The target is the bacterial nucleoid-associated protein Desti_5033.

Target sequence: MFGMKDLIQQAQGLQAKLKDIQDDLAQKTVTGSAGGDMVIVEVSGSQEIISIKIEKELIDPNEMEFLQDLIVAATNDALKKSRDLLAEEMAKATGGLKIPGLF

Starting minibinder: SPPRSPQEEIVAEFAARAAEDPEYRALFIQFLQVVLEVIQSLLDLLPPSGPRADRARRKLEEQRDFYRRQIRSLQ

Modelled complex:
């Protein structure tokens, strides 16, 4: 028999799982790349950009737009992977929990 | 006006019992406060932009506002 105290415990359990996910994601990283690894971008699971590595051969004042396009592509690739990691962790945390009026 | 959502019906049942029982009211307020913390954690985890994130944000903000109103009405 589920009472209000059981609902509170379920909600507190979900809150604890979400906090663990947030902490875990902040410590995980993913990388995105473009141009066969000529640009590599590292982002955290919390979607903060950590570093950008650019091959020196891309540094050419006559090819600025090409470099900019590769940076954008590598950054978007890294951010997509970070979002996928979040979605995976969220699915694990919310599976099986039944909180009335939430979701 | 449209009929109550399943959420509104469930909360109305809890609120009706809370009106009759002060100990139940205290527990119900505690429950709503934890739900608000869950909603805030979900909001904090959403990506800053994107059509899926934007839809989820709007829904979570609506839920947050709903539960804030319930807590205010019980106090």

All structures are computed rather than measured, as is every verdict on whether a mutation strengthens, weakens or maintains binding.

## Mutant 1: L27E, F31M

In the binder's second helix, Leu27 rests against target Met4, Lys5 and Ile8, while Phe31 lies among target Met4, Leu7, Ile8, Ala11 and Ile99. With L27E and F31M, computed binding drops sharply below that of the starting design. The complex cannot be modelled reliably, so the new contacts are unknown. Losing an aromatic ring from this hydrophobic patch is a plausible cause, though the added charge may contribute.

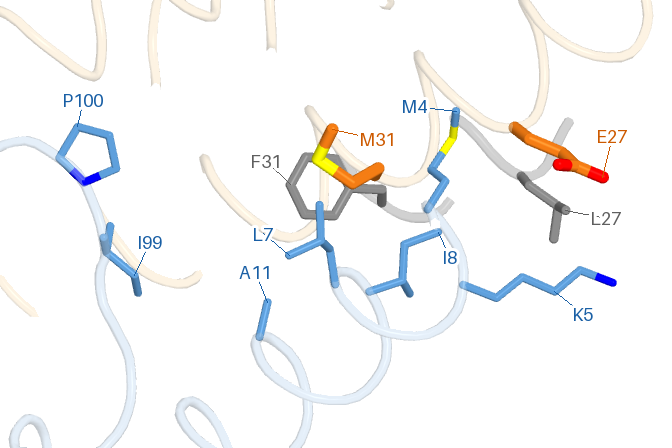
F31M and L27E beside target Met4, Lys5, Leu7 and Ile8, with old side chains gray, new ones orange and target residues blue. Dashes in these pictures mark polar contacts in a single prediction; a bond that most other predictions lack is treated as absent in the text.

## Mutant 2: F31I, Y67R

F31I replaces the same ring, and Y67R replaces a third-helix tyrosine that hydrogen bonds to the backbone of target Gly101. The mutant ranks far lower than the starting design and yields no dependable structure. Isoleucine is hydrophobic but short and branched, so it may fill the space around target Leu7 and Ile99 poorly. Its effect cannot be separated from the arginine's.

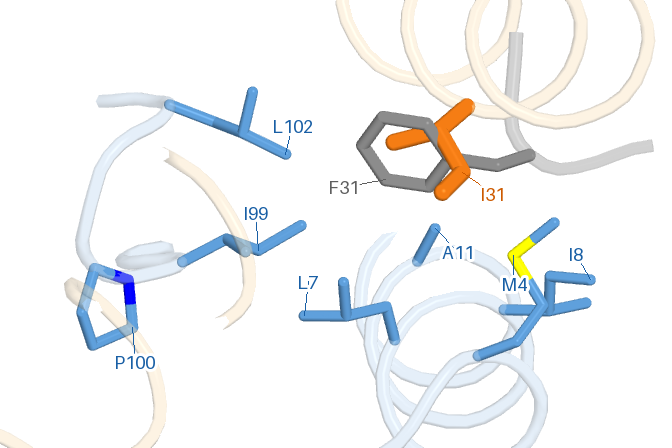
F31I among target Met4, Leu7, Ile8 and Ile99.

## Mutant 3: Y24L, L27V

Binder Tyr24 and Leu27 both touch target Met4, and the leucine also reaches Lys5 and Ile8. Together, Y24L and L27V are predicted to destabilize the complex severely, leaving the binder's placement uncertain. Both replacements are nonpolar but smaller, which suggests that hydrophobicity alone is not enough to hold this end of the target helix.

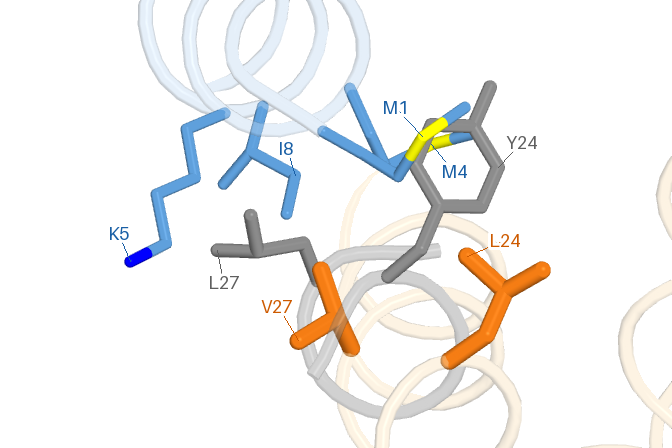
L27V and Y24L near target Met1, Met4, Lys5 and Ile8.

## Mutant 4: F28L, L45F

F28L shrinks a binder residue that touches target Met4, and L45F enlarges one that meets target Gln22 and Leu86 at the other end of the second helix. The modelled interaction gets much weaker, and no trustworthy arrangement emerges. A rigid ring may fit badly at position 45, or Met4 may lose useful cover.

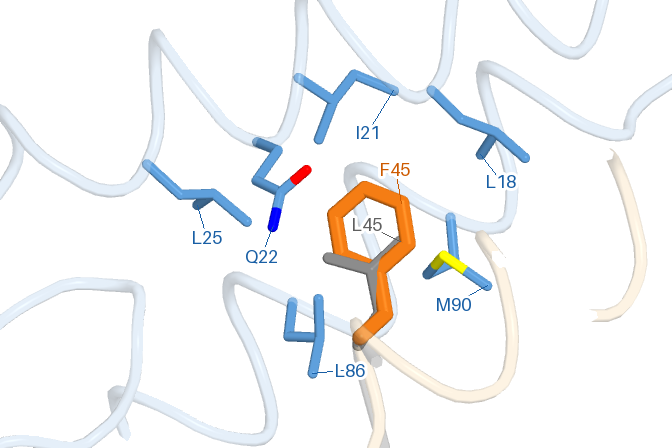
L45F with target Leu18, Gln22, Leu86 and Met90.

## Mutant 5: Y24D, L27A, V38D

Y24D and L27A alter the binder residues around target Met4, while V38D replaces a valine lying against target Leu14, Gln15 and Leu102. The combination is predicted to be very harmful, and the starting design remains the working design. There is no reliable model to inspect, but stripping away nonpolar surface and bringing carboxylates toward hydrophobic residues are both likely to be costly.

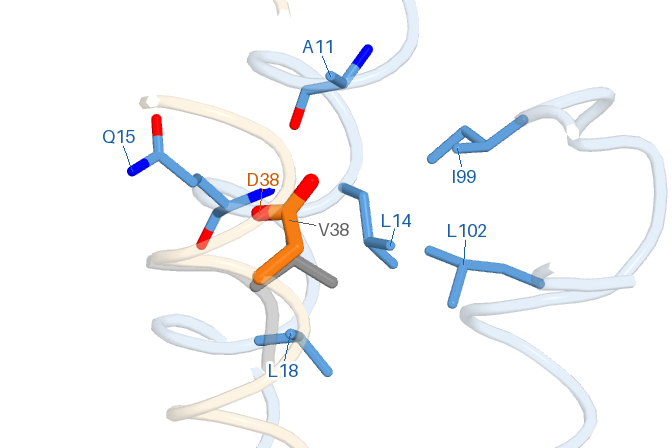
V38D facing target Leu14, Gln15 and Leu102.

## Mutant 6: Q7S, F31Y

Q7S shortens a first-helix glutamine that touches target Gly101 and hydrogen bonds to its backbone. F31Y adds a hydroxyl to the ring lodged between the target's first helix and Ile99. Computed binding goes up, and this mutant becomes the working design.

Ser7 keeps the bond to Gly101. Tyr31 retains the contacts with target Met4, Leu7, Ile8 and Ile99 and adds a hydrogen bond to the backbone of Pro100. Binder Val11 and Tyr67 also settle against target Pro100 and Gly101, respectively. Tyrosine probably suits this site because its ring covers the helix while its hydroxyl secures the neighboring loop.

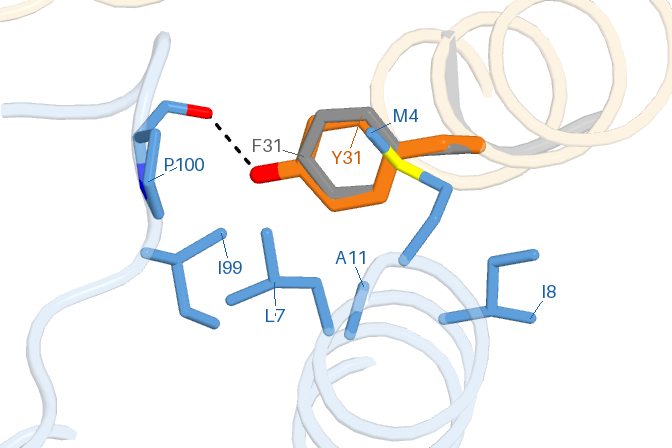
F31Y amid target Met4, Leu7, Ile8, Ile99 and Pro100.

## Mutant 7: Q30E, Y31F, P47L

Y31F removes the hydroxyl bonded to target Pro100, Q30E changes a neighbor of target Ile8, and P47L replaces a loop proline touching target Gln47 and Arg83. The mutant ranks lower than the working design. Glu30 still meets Ile8, and Leu47 contacts target Ser46 and Gln47. Phe31 keeps the ring's hydrophobic contacts without the hydrogen bond, a likely source of the loss, although the loop change may share in it.

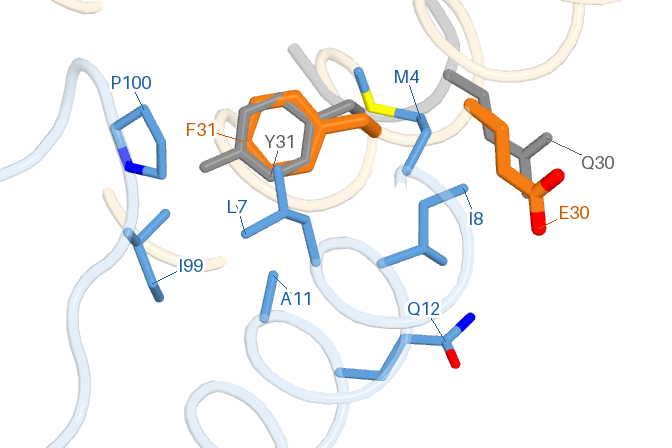
Y31F and Q30E beside target Ile8, Gln12 and Pro100.

## Mutant 8: Y31K, Y67F

Binder Tyr31 and Tyr67 hydrogen bond to the target backbone at Pro100 and Gly101. Under Y31K and Y67F, computed binding falls steeply, and the binder cannot be placed with confidence. Phenylalanine has no hydroxyl to offer the loop, and lysine brings charge to a nonpolar patch, so both mutations may do damage.

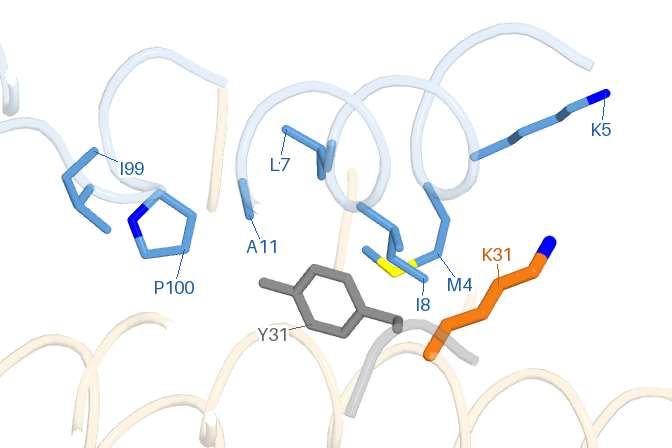
Y31K with target Met4, Leu7, Ile8 and Pro100.

## Mutant 9: S7M, L45K

S7M replaces the serine bonded to target Gly101, and L45K replaces a leucine that in the working design touches target Leu18, Gln22 and Leu86. The pair is predicted to destabilize the complex greatly. The resulting geometry is too uncertain to read, but methionine lacks serine's hydroxyl, and a charged lysine is probably a poor partner for the target's leucines.

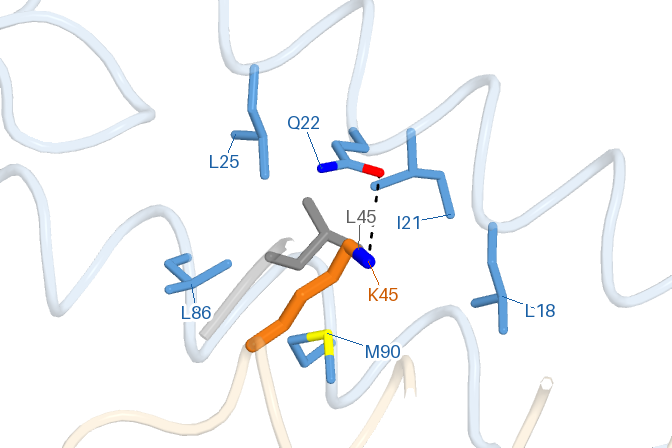
L45K near target Leu18, Gln22 and Leu86.

## Mutant 10: S7F, Y31L, S41D

S7F, Y31L and S41D each replace a hydrogen-bonding binder residue, their target partners being Gly101, Pro100 and Gln15, respectively. The modelled interaction becomes far weaker. Phe7 lies against Pro100 and Gly101, Leu31 no longer reaches target Ile99, and Asp41 touches only target Leu18. None keeps its predecessor's hydrogen bond, and a new one from binder Glu37 to Gln15 apparently cannot compensate.

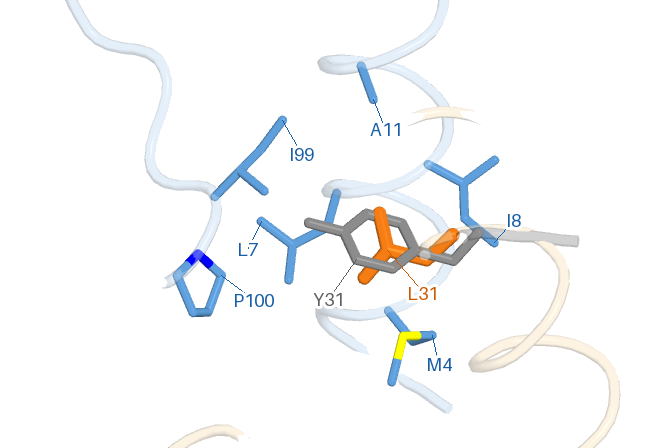
Y31L among target Met4, Leu7, Ile8, Ile99 and Pro100.

## Mutant 11: Q30E, S41T

Q30E changes the glutamine beside target Ile8, while S41T adds a methyl group to a serine that bonds to target Gln15 and touches Leu18. The pair is predicted to be helpful, and both mutations enter the working design.

Thr41 preserves the serine's contacts and extends to target Lys19, while Glu30 stays against Ile8. Elsewhere, binder Pro47 gains target Leu86, and binder Phe28 draws away from target Met4. Threonine plausibly adds packing without sacrificing the hydrogen bond, though neither mutation is tested alone.

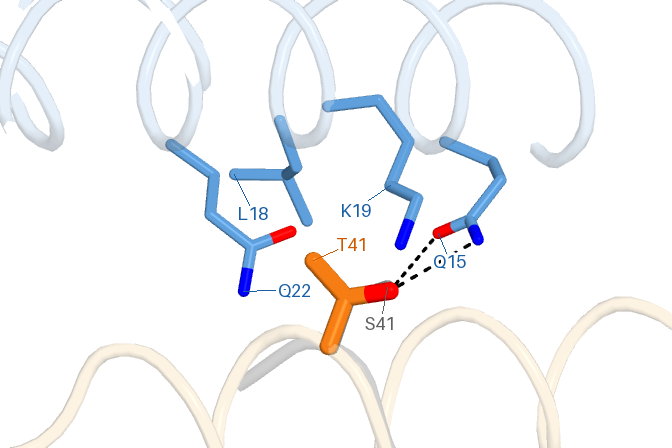
S41T alongside target Gln15, Leu18 and Lys19.

## Mutant 12: Y24M, E37T, V38T

Binder Tyr24 covers target Met4, Glu37 grazes target Gln15, and Val38 meets target Leu14, Gln15 and Leu102. With Y24M, E37T and V38T, the design ranks much lower. Met24 still touches Met4 and Thr37 rests on Gln15, but Thr38 retains only Leu102, and binder Thr41 loses its bond to Gln15. A polar group at position 38 may disturb the fit along the middle of the target helix.

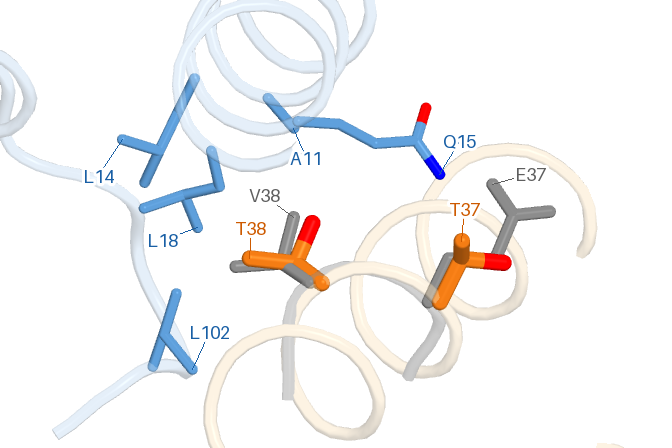
V38T and E37T opposite target Leu14, Gln15 and Leu102.

## Mutant 13: F28W, L45Q

F28W enlarges a ring that now only brushes target Met4, and L45Q puts an amide where leucine meets target Leu18, Gln22 and Leu86. Computed binding goes down by a wide margin. Trp28 reaches Met4, but binder Tyr31 loses its own contact with that residue. Gln45 exchanges Leu18 for target Met90, which binder Leu42 no longer touches. The new side chains may be displacing better contacts, and glutamine offers less nonpolar surface than leucine.

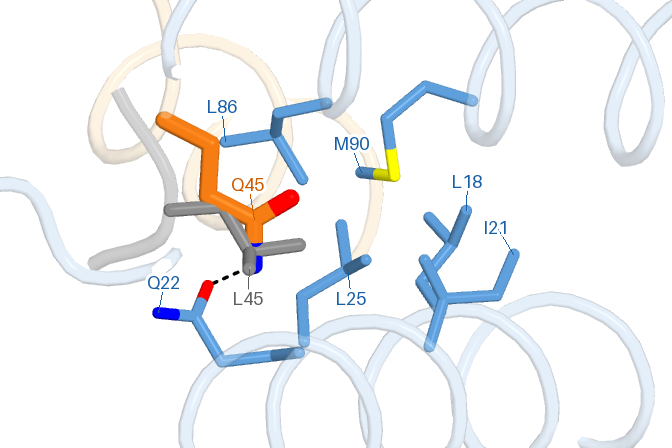
L45Q with target Leu18, Gln22, Leu86 and Met90.

## Mutant 14: L27A, Y31L

L27A trims the leucine on target Met4 and Lys5, and Y31L removes the tyrosine bridging the target's helix and loop. These mutations are predicted to be strongly harmful. Ala27 keeps only Met4. Leu31 holds target Met4, Leu7 and Ile8 but loses Ile99 and the bond to Pro100, from which binder Val11 also parts. Leucine seems able to serve the helical side of this site but not the loop.

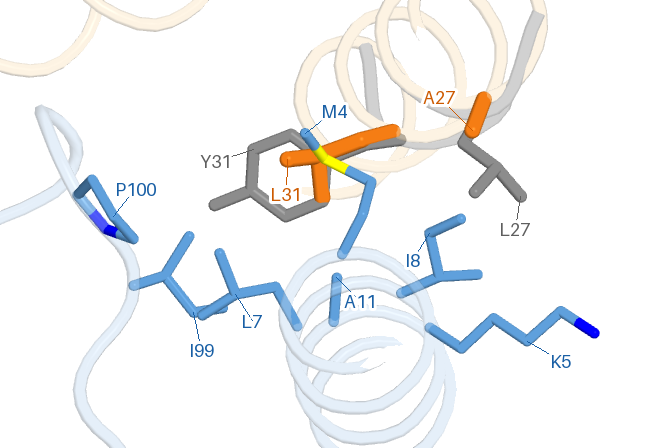
Y31L and L27A near target Met4, Lys5, Ile99 and Pro100.

## Mutant 15: E37R, L45V, P48A

E37R and P48A change binder residues in marginal contact with target Gln15 and Gln47, while L45V shortens the leucine on target Leu18, Gln22 and Leu86. The modelled interaction gets weaker. Arg37 and Ala48 remain peripheral, Val45 trades Leu18 for target Met90, and binder Pro47 loses Leu86. Poorer packing here may outweigh gains elsewhere, which include a hydrogen bond from binder Ser5 to the backbone of target Phe103.

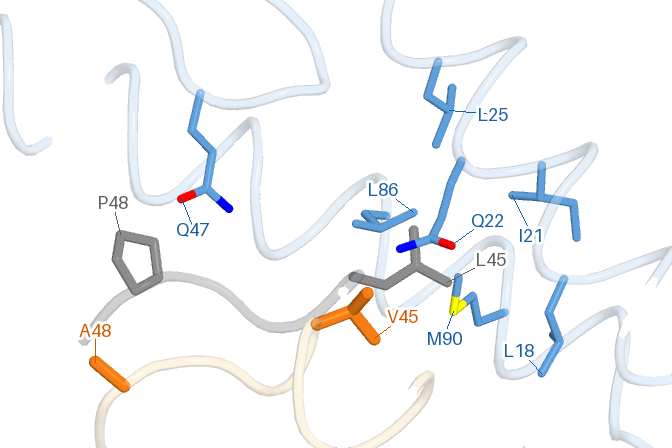
L45V and P48A beside target Leu18, Gln22, Gln47 and Leu86.

## Mutant 16: Y31F, T41S

Y31F and T41S restore starting residues, removing the hydroxyl bonded to target Pro100 and the methyl group of a threonine touching target Leu18 and Lys19. This mutant ranks below the working design. Ser41 still bonds to target Gln15 but loses Lys19. The bond to Pro100 disappears, as do binder Ser7's bond to target Gly101 and the contacts of binder Val11 and Phe14 with Pro100. The tyrosine hydroxyl may therefore help position the loop for its neighbors.

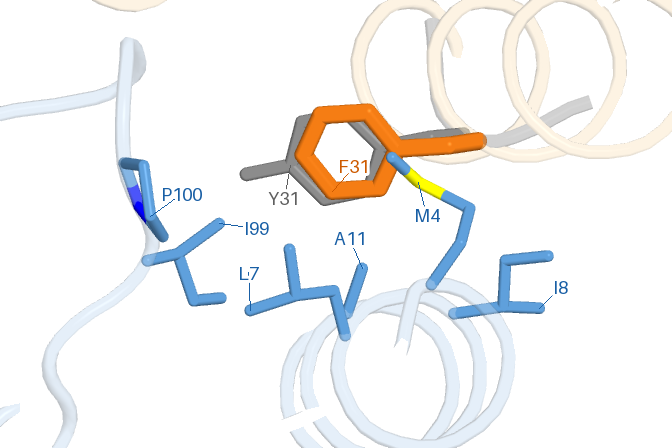
Y31F facing target Met4, Leu7, Ile99 and Pro100.

## Mutant 17: L27D, L42M, Y67N

L27D replaces the leucine on target Met4 and Lys5, L42M the leucine on target Leu18 and Met90, and Y67N the tyrosine bonded to target Gly101. Together they are predicted to stabilize the complex, and all three pass into the working design.

Asp27 keeps its neighbors and forms a salt bridge with Lys5. Met42 additionally reaches target Leu102, which binder Val38 releases, and Asn67 preserves the backbone bond to Gly101. Charge pairing and methionine's flexible reach are both plausible benefits, but neither is isolated. Negative charge at position 27 is no guarantee, since glutamate there, paired with F31M, ranks far lower in mutant 1.

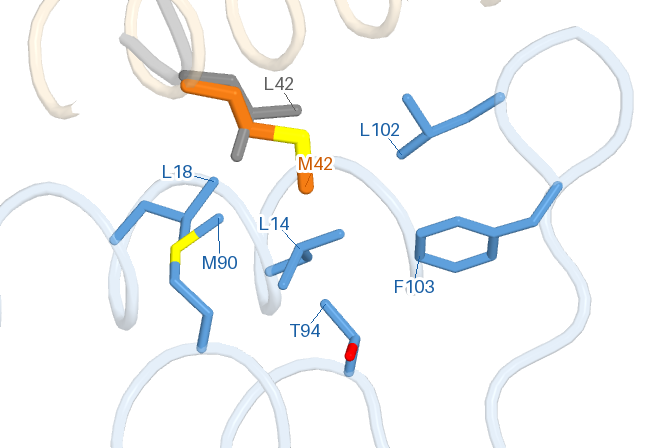
L42M among target Leu18, Met90, Leu102 and Phe103.

## Mutant 18: S7L, Y31L, L45R

S7L and Y31L replace the residues bonded to target Gly101 and Pro100, and L45R replaces the leucine against target Gln22 and Leu86. A large fall in computed binding follows. Binder Leu7 touches the loop without bonding to it, and Leu31 contacts only the target helix. Arg45 hydrogen bonds to the backbone of target Leu18 but leaves Leu86. That new bond probably cannot repay the loss of the loop bonds and hydrophobic packing.

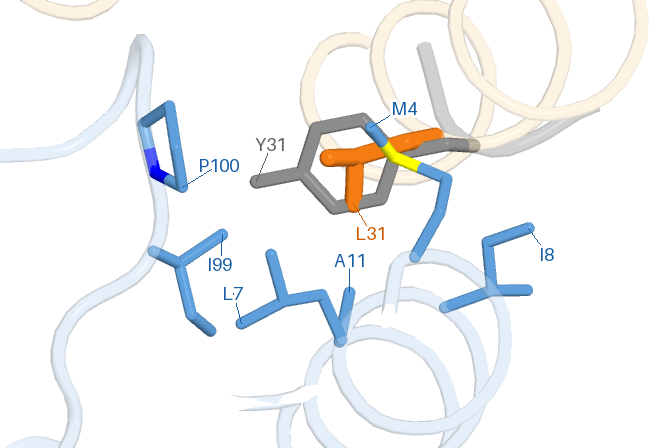
Y31L beside target Met4, Leu7, Ile8 and Pro100.

## Mutant 19: V11G, Y31V

Binder Val11 and Tyr31 both lie against target Pro100, the tyrosine also bonding to its backbone. V11G and Y31V make the modelled interaction much weaker, so the working design is unchanged. Gly11 scarcely reaches Pro100, and Val31 touches only target Met4, Leu7 and Ile8. Binder Val35 picks up target Gly101 and Leu102, apparently without making up for the lost hold on the proline. Glycine may also loosen the binder's first helix.

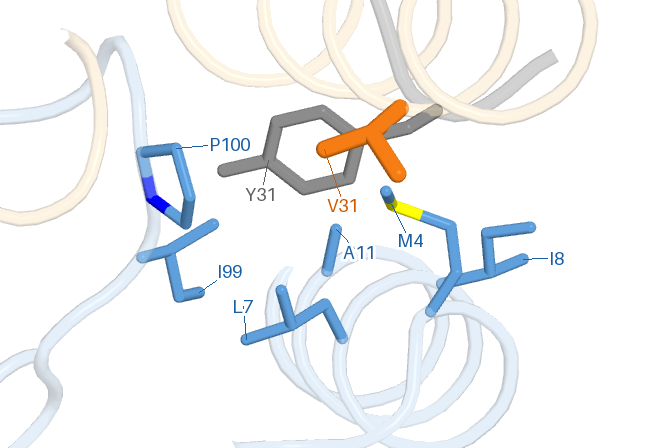
Y31V with target Met4, Leu7, Ile8 and Pro100.

## What the predictions favor

The best design overall is mutant 17, which carries Q7S, L27D, Q30E, F31Y, S41T, L42M and Y67N. It ranks far higher than the starting design, and its interface is modelled with confidence.

Final sequence: SPPRSPSEEIVAEFAARAAEDPEYRADFIEYLQVVLEVIQTMLDLLPPSGPRADRARRKLEEQRDFNRRQIRSLQ

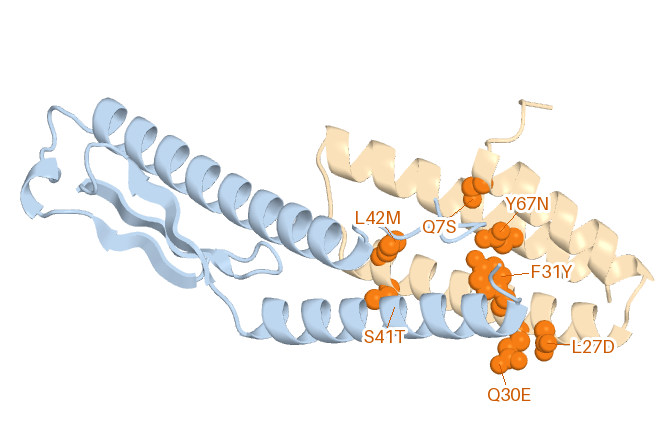
The final complex, with the target pale blue, the binder pale orange and side chains that differ from the start as orange spheres.

The predictions favor a binder that lays a largely hydrophobic helix along the target's first helix while hydrogen bonding to the target's loop backbone at Pro100 and Gly101. Binder Tyr31 does both jobs. Designs with phenylalanine there rank lower, and those with a nonaromatic residue far lower, although other mutations always accompany the change. Target Gly101 is best served by hydrogen-bonding side chains such as binder Ser7 and Asn67, and Pro100 by nonpolar cover from binder Ile10, Val11 and Phe14.

Along the binder's second helix, the favored pattern is aromatic Tyr24 and Phe28 beside target Met4, Asp27 paired with target Lys5, and Val34 and Val38 against the middle of the target helix. Beyond them, Thr41 bonds to target Gln15, Met42 reaches target Leu18, Met90 and Leu102, and Leu45 meets target Gln22 and Leu86.

As far as combined mutations can show, the predictions argue against losing the ring at binder position 24 or 31, placing large hydrophobic residues at 7 or polar ones at 38, and exchanging Leu45 for a smaller, aromatic, polar or charged residue.